A leucine on one helix of the target lay at the centre of the site, surrounded by nonpolar side chains from the binder's sheet and helix. The target was a fungal-type protein kinase domain-containing protein from Hypholoma sublateritium, possibly a single domain of it, and its partner was a 76-residue minibinder. Every structure and every effect on binding described here was computed rather than measured.

Target sequence: MVQLIGYRFNGPNLCRLAKGMVGQDCTVLLAALGLILEEFEERPDGFRIEAIPPPDNDPLAEDVNIIFVIWASSRREPIPFKKVRRLPRMQEAKDFLRDKGFPEIDQWRLIRTYLD

Starting binder: MRLRRDGWDVEVERLSRNEYRVRLESPDVRIEFTVRAGRRPDSARIVSIRMSSDPENTDFKDVLNIVFDAVREARR

That leucine, target Leu30, was met by binder Phe33, Met51, Phe60, Val63 and Leu64. Nearby, Ile46 on the binder's fifth strand formed a backbone hydrogen bond with target Ala51, while the loop preceding that strand faced the target's acidic Asp56 and Asp116. Each step applied mutations to the current lead, initially this starting binder, and was judged against it.

The first step, E19R, reversed a charge on the binder's third strand, where Glu19 had no lasting contact with the target. Predicted binding was about the same, and the mutation was dropped. Arg19 found no partner either, probably lying too far from the interface to matter.

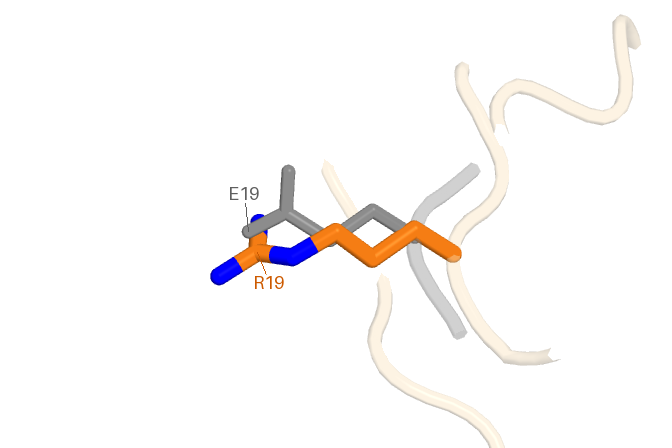
E19R, with the old side chain gray and the new one orange; target residues, blue in other close-ups, are too distant to appear. Throughout, dashed lines are the polar contacts of just the one model drawn; the text follows the consensus of the predictions, so the two can differ.

Next, D54L replaced a loop aspartate that rested against target Val28. The variant was a better predicted binder and became the current lead. Leu54 touched the same valine, so the gain probably reflected a better chemical match: a carboxylate gives up water at a cost beside a nonpolar group, whereas leucine benefits from burial.

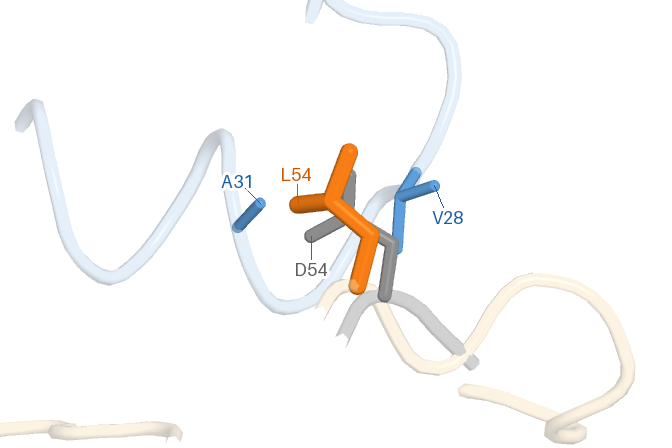
D54L beside target Val28 and Ala31.

F33W+M51L altered two sheet residues that both touched target Leu30, with Met51 also reaching target Ala31. The calculation disfavored the pair. The new side chains kept those partners, but binder Ile46 lost its hydrogen bond and packing with target Ala51, and binder Leu64 left Leu30. A larger ring, a branched replacement for flexible methionine, or both may have shifted the sheet.

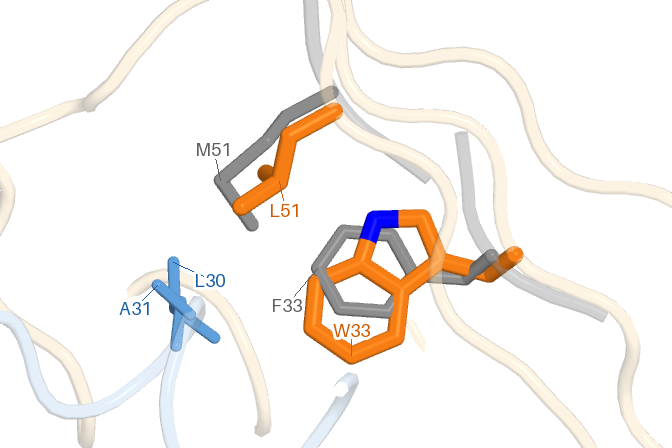
F33W+M51L with target Leu30 and Ala31.

In R45I+K61E+F68M, all three sites were at the interface. Binder Arg45 had formed a salt bridge with target Glu50 and touched Leu115, Lys61 had paired with target Asp63, and Phe68 had covered target Ile52, Pro53 and Val64. This was a far poorer predicted binder, and it could not be placed reliably on the target. A lost ion pair, an acid introduced near Asp63 and a missing aromatic ring could each have contributed.

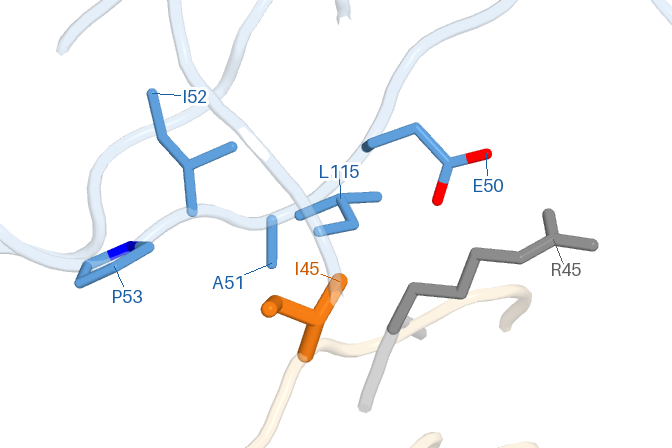
R45I among target Glu50, Ala51, Ile52, Pro53 and Leu115.

V47A+F60Y shortened a strand valine that grazed target Leu37 and added a hydroxyl to a helix phenylalanine nestled among target Leu14, Leu29, Leu30 and Leu33. The calculation was essentially indifferent, so the current lead stayed. Tyr60 hydrogen-bonded to the backbone of target Gly11 and touched Ile66, but left Leu14 and Leu33. The polar gain may simply have offset the altered packing.

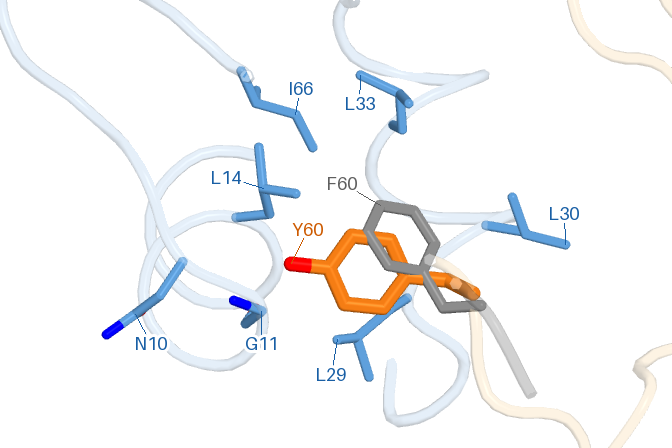
F60Y with target Gly11, Leu14, Leu29, Leu30, Leu33 and Ile66.

The sixth step, E56K+V63E, changed a loop glutamate at the fringe of target Val28 and a helix valine lying against target Leu30. A poorer predicted binder resulted. Lys56 had no steady partner, Glu63 lay against Leu30, and the backbone bond to target Ala51 disappeared. Pressing a charge onto the central leucine was the likelier cause, although the mutations were not tested separately.

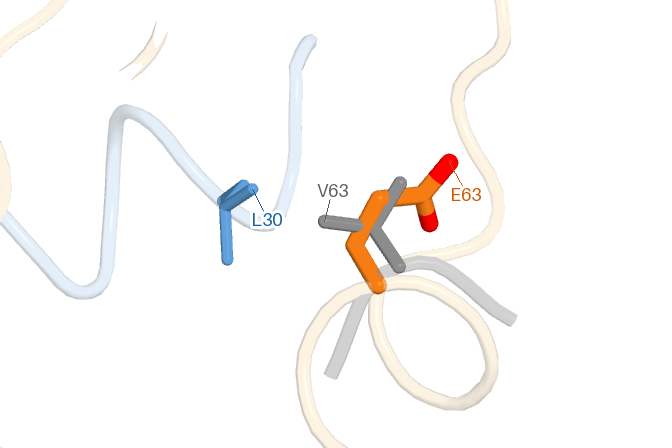
V63E next to target Leu30.

D42E+S43A+A44Q rewrote the entry to the fifth strand. Binder Asp42 had sat near the like charge of target Asp56, Ser43 had hydrogen-bonded to the backbone of target Asp116, and Ala44 had only brushed target Pro53 and its surroundings. Predicted binding hardly moved, and the mutations were not kept. Gln44 reached Pro53, but Ala43 lacked the hydrogen bond and Glu42 preserved the repulsion, so small effects may have cancelled.

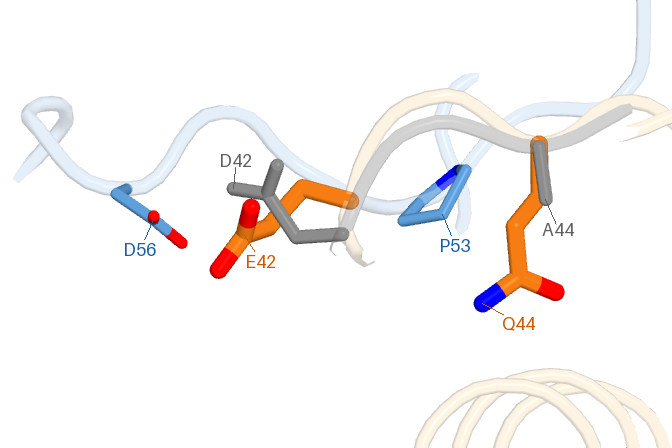
D42E+A44Q with target Pro53 and Asp56.

V63A+L64E changed neighbouring helix residues that both touched target Leu30, with the binder's leucine also meeting target Val64. The calculation strongly disfavored this variant and gave no dependable arrangement of the complex. Trimming one nonpolar side chain and charging the next presumably spoiled the face that covered the target's hydrophobic patch.

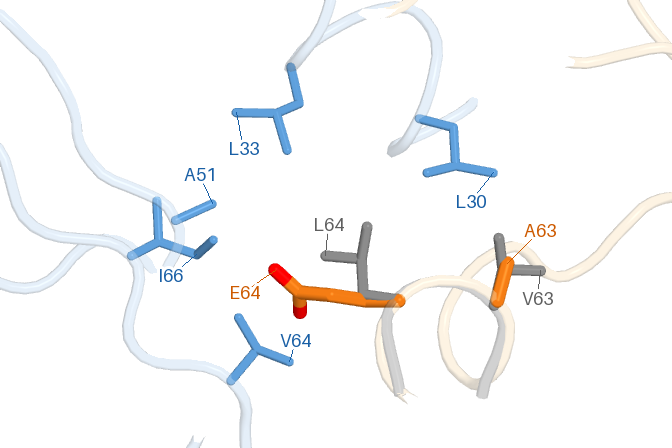
V63A+L64E laid onto the earlier design's pose, with target Leu30, Leu33, Ala51, Val64 and Ile66.

D42N+A44L replaced the aspartate facing target Asp56 and the alanine that scarcely reached target Pro53. This pair was favored by the calculation and joined D54L in the current lead. Asn42 hydrogen-bonded to target Asp56 and the backbone of Pro54 while fitting against Pro53 and Asp116; binder Leu44 settled on Pro53. Asparagine offers nearly the shape of aspartate with a hydrogen-bond donor in place of the charge, which plausibly turned repulsion into attraction. The leucine may have shared the credit.

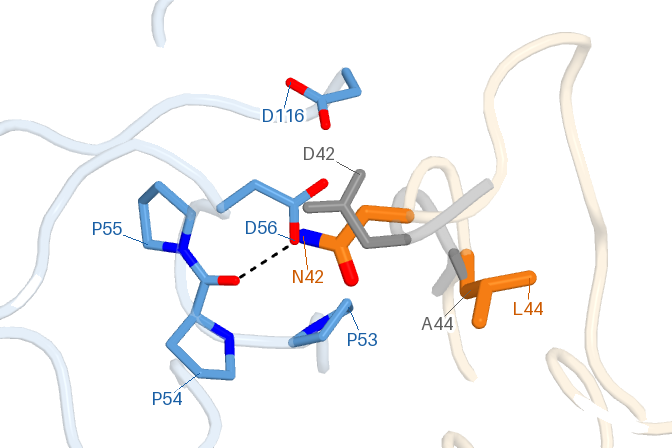
D42N+A44L with target Pro53, Pro54, Pro55, Asp56 and Asp116.

N42S+L44I then exchanged that hydrogen-bonding asparagine and the leucine on target Pro53. The variant was a poorer predicted binder and was set aside. Both new residues only skimmed the target, and binder Ile46 lost its backbone bond to target Ala51. Serine was perhaps too short, and isoleucine branched too near the backbone, to span the same gaps.

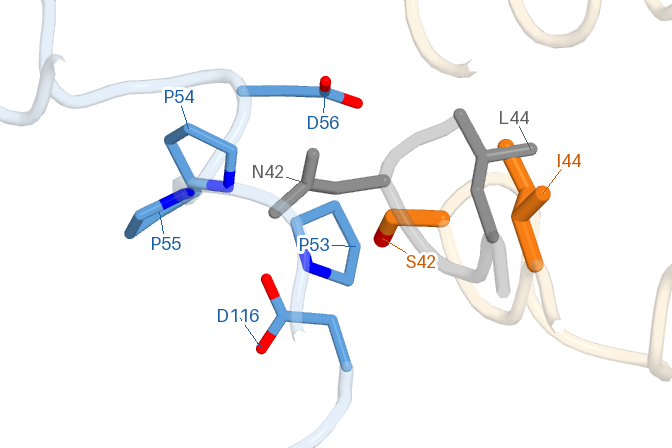
N42S+L44I beside target Pro53 through Asp56, and Asp116.

The eleventh step, N42T+L54Y+K61E, involved the asparagine bonded to target Pro54 and Asp56, the leucine on target Val28 and the lysine paired with target Asp63. It was heavily disfavored by the calculation. Tyr54 still touched Val28, but Thr42 bonded to target Asp116 instead, Glu61 confronted Asp63 with a like charge, and the pairing with target Ala51 was lost. The rearranged loop contacts and the repulsion were both plausible causes.

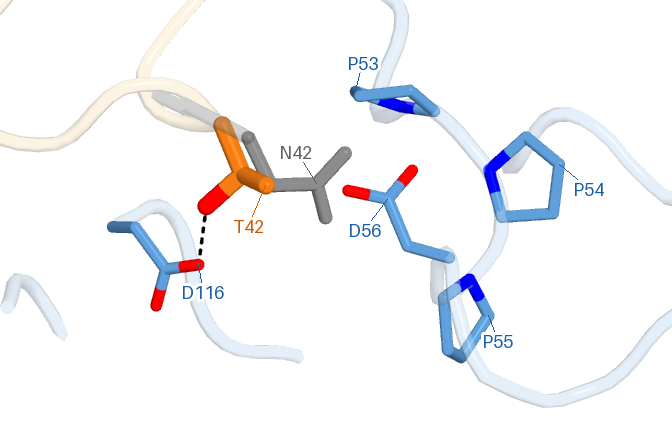
N42T with target Pro53, Pro54, Pro55, Asp56 and Asp116.

I46M+V63L+R72M changed the isoleucine paired with target Ala51, the valine on target Leu30 and a helix arginine just within reach of target Pro53. The result was a much poorer predicted binder, with no trustworthy placement from which to read contacts. Since positions 46 and 63 stayed nonpolar, side-chain shape may have mattered there, though a role for the lost arginine could not be excluded.

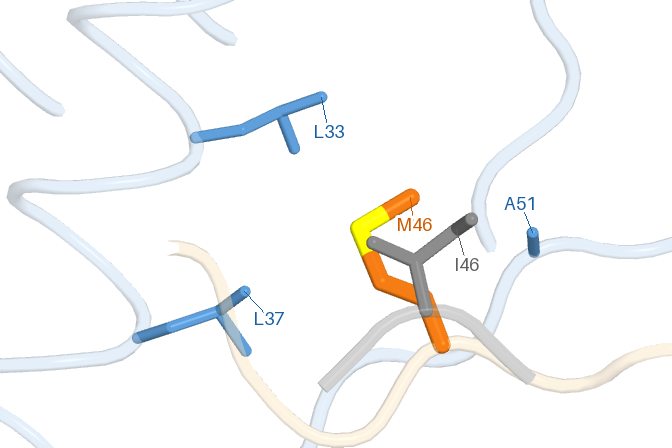
I46M near target Leu33, Leu37 and Ala51.

N42S+L54V+N65Q altered the binder's partners for target Asp56 and Val28, along with a helix asparagine that grazed target Glu62 and Val64. The calculation disfavored it by a wide margin. Ser42 bonded to target Asp116, Val54 stayed on Val28, and Gln65 reached target Pro54. Losing the hydrogen bonds of Asn42 probably hurt, but the contacts did not fully explain so large a drop.

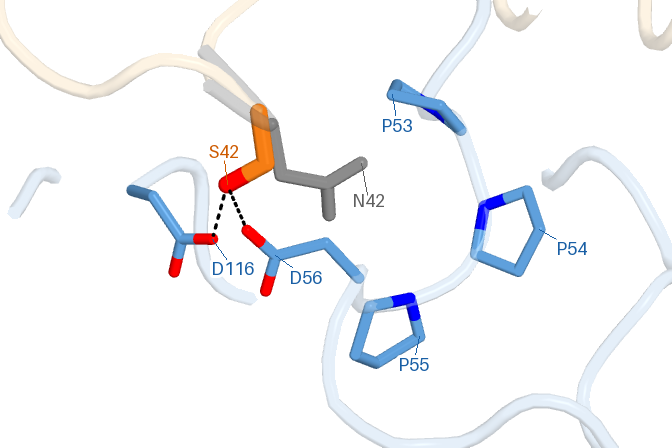
N42S with target Pro53 through Asp56, and Asp116.

With N42I+L54W, isoleucine replaced the amide held by target Pro54 and Asp56, and tryptophan replaced the leucine on target Val28. This variant was a far poorer predicted binder. Trp54 kept the valine contact, but Ile42 lay on target Leu115, and neighbouring binder residues lost their packing on target Asp116 and Pro53. A side chain unable to hydrogen-bond may have let the loop slip.

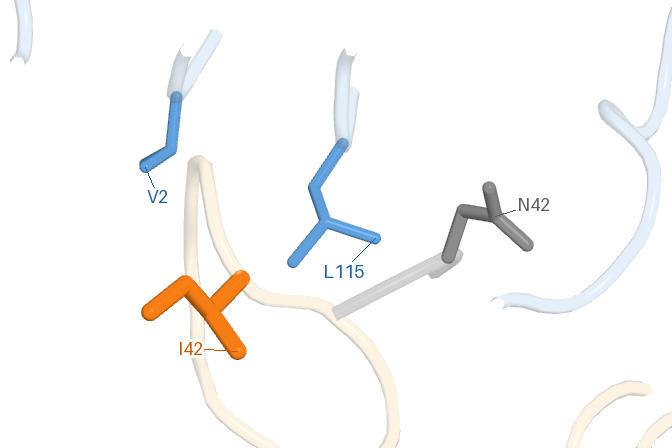
N42I with target Val2 and Leu115, the old binder laid onto the new pose.

V47A+K61A+D62Q replaced the valine at the edge of target Leu37, the lysine bridged to target Asp63 and a helix aspartate with no steady partner. The combination was a better predicted binder and became the current lead. Both alanines made only glancing contact and Gln62 made none. Binder Phe60 regained target Leu33, while binder Ile49 and Leu54 left target Leu37 and Val28, respectively. These contacts gave no clear explanation, although alanine and glutamine generally suit helices. The salt bridge was evidently dispensable in this setting.

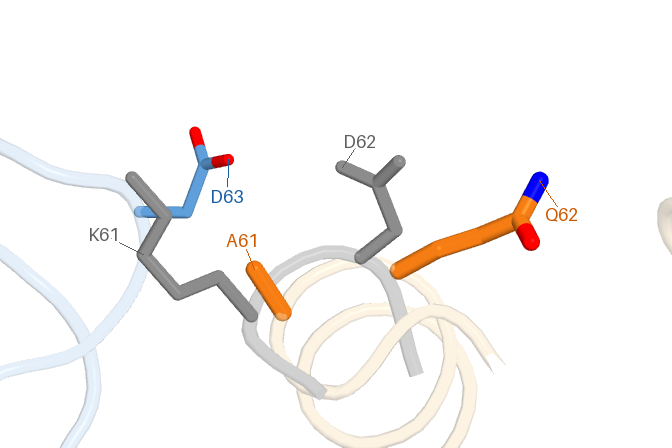
K61A+D62Q opposite target Asp63.

S43L, on its own, removed the loop hydroxyl that bonded to the backbone of target Asp116. The calculation disfavored it. Leu43 lay against target Leu115 instead, while binder Leu44 and Ile46 parted from target Pro53 and Ala51. The added bulk seemed to lever the adjoining strand away.

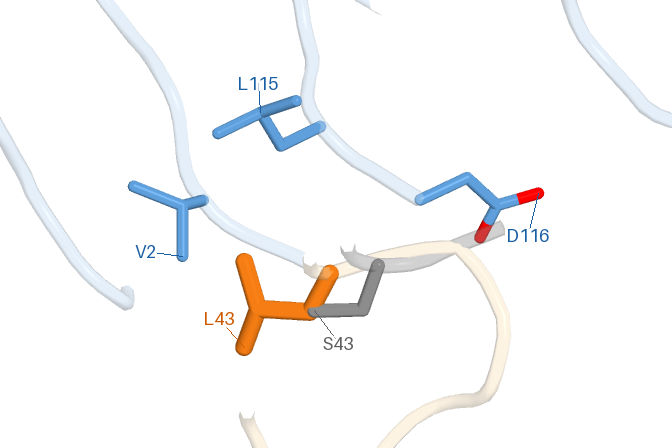
S43L with target Val2, Leu115 and Asp116.

R23T+S43A changed a third-strand arginine without lasting target contact and the same serine on target Asp116. The variant was a better predicted binder, and both mutations were kept. Ala43 only brushed target Leu115 and Asp116, but binder Ile49 regained target Leu37 and binder Pro55 reached target Leu30, while Phe68 left target Val64. Small size may have mattered more at position 43 than the hydrogen bond. Still, S43A had appeared in a neutral combination earlier, and its share here could not be separated from that of R23T.

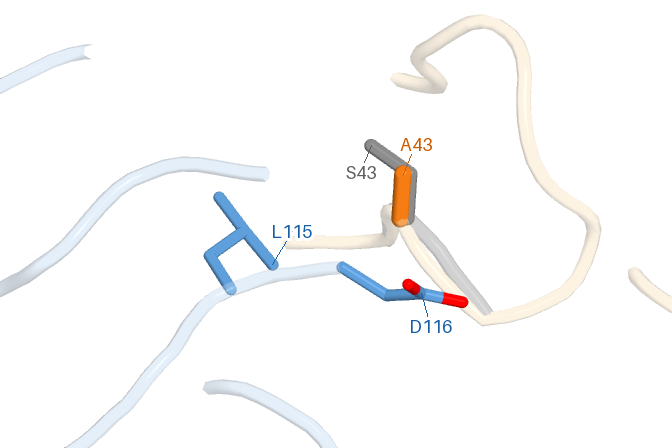
S43A beside target Leu115 and Asp116.

This design, carrying R23T+D42N+S43A+A44L+V47A+D54L+K61A+D62Q, was the best overall. It was a far better predicted binder than the starting one, and its interface was modelled with confidence.

Final binder: MRLRRDGWDVEVERLSRNEYRVTLESPDVRIEFTVRAGRRPNALRIASIRMSSLPENTDFAQVLNIVFDAVREARR

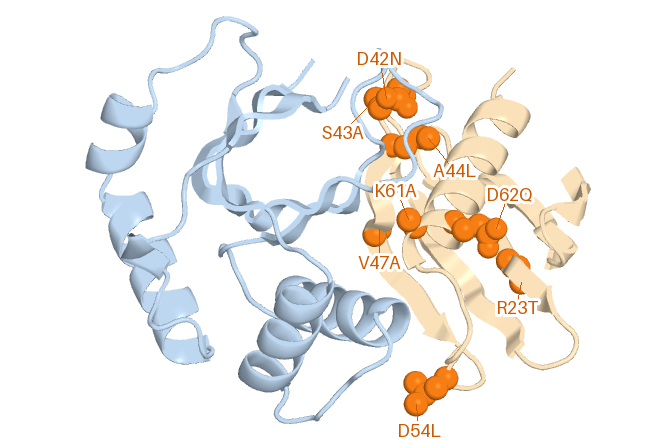
The final complex, with the target pale blue, the binder pale orange and side chains that differ from the start as orange spheres.

The predictions favored a well-fitted nonpolar cover for target Leu30 and its helix, supplied by binder Phe33, Ile49, Met51, Pro55, Phe60, Val63 and Leu64, with Phe68 on target Ile52 and Pro53. Leucine was preferred to aspartate at binder position 54, although its contact with target Val28 did not persist. Along the fifth strand, the favored designs kept Ile46 hydrogen-bonded to target Ala51, a link lost in several poorer predicted binders, and the best retained the salt bridge from Arg45 to target Glu50. Facing the target's prolines and Asp56, the calculation preferred a neutral, hydrogen-bonding asparagine at binder position 42, a small residue at 43 and leucine at 44.

The disfavored variants suggested what to avoid, though most carried several mutations: acids at binder positions 63 and 64 or opposite target Asp63, bulk at position 43, replacement of Asn42, and reshaping of the nonpolar side chains that already fitted around the central leucine.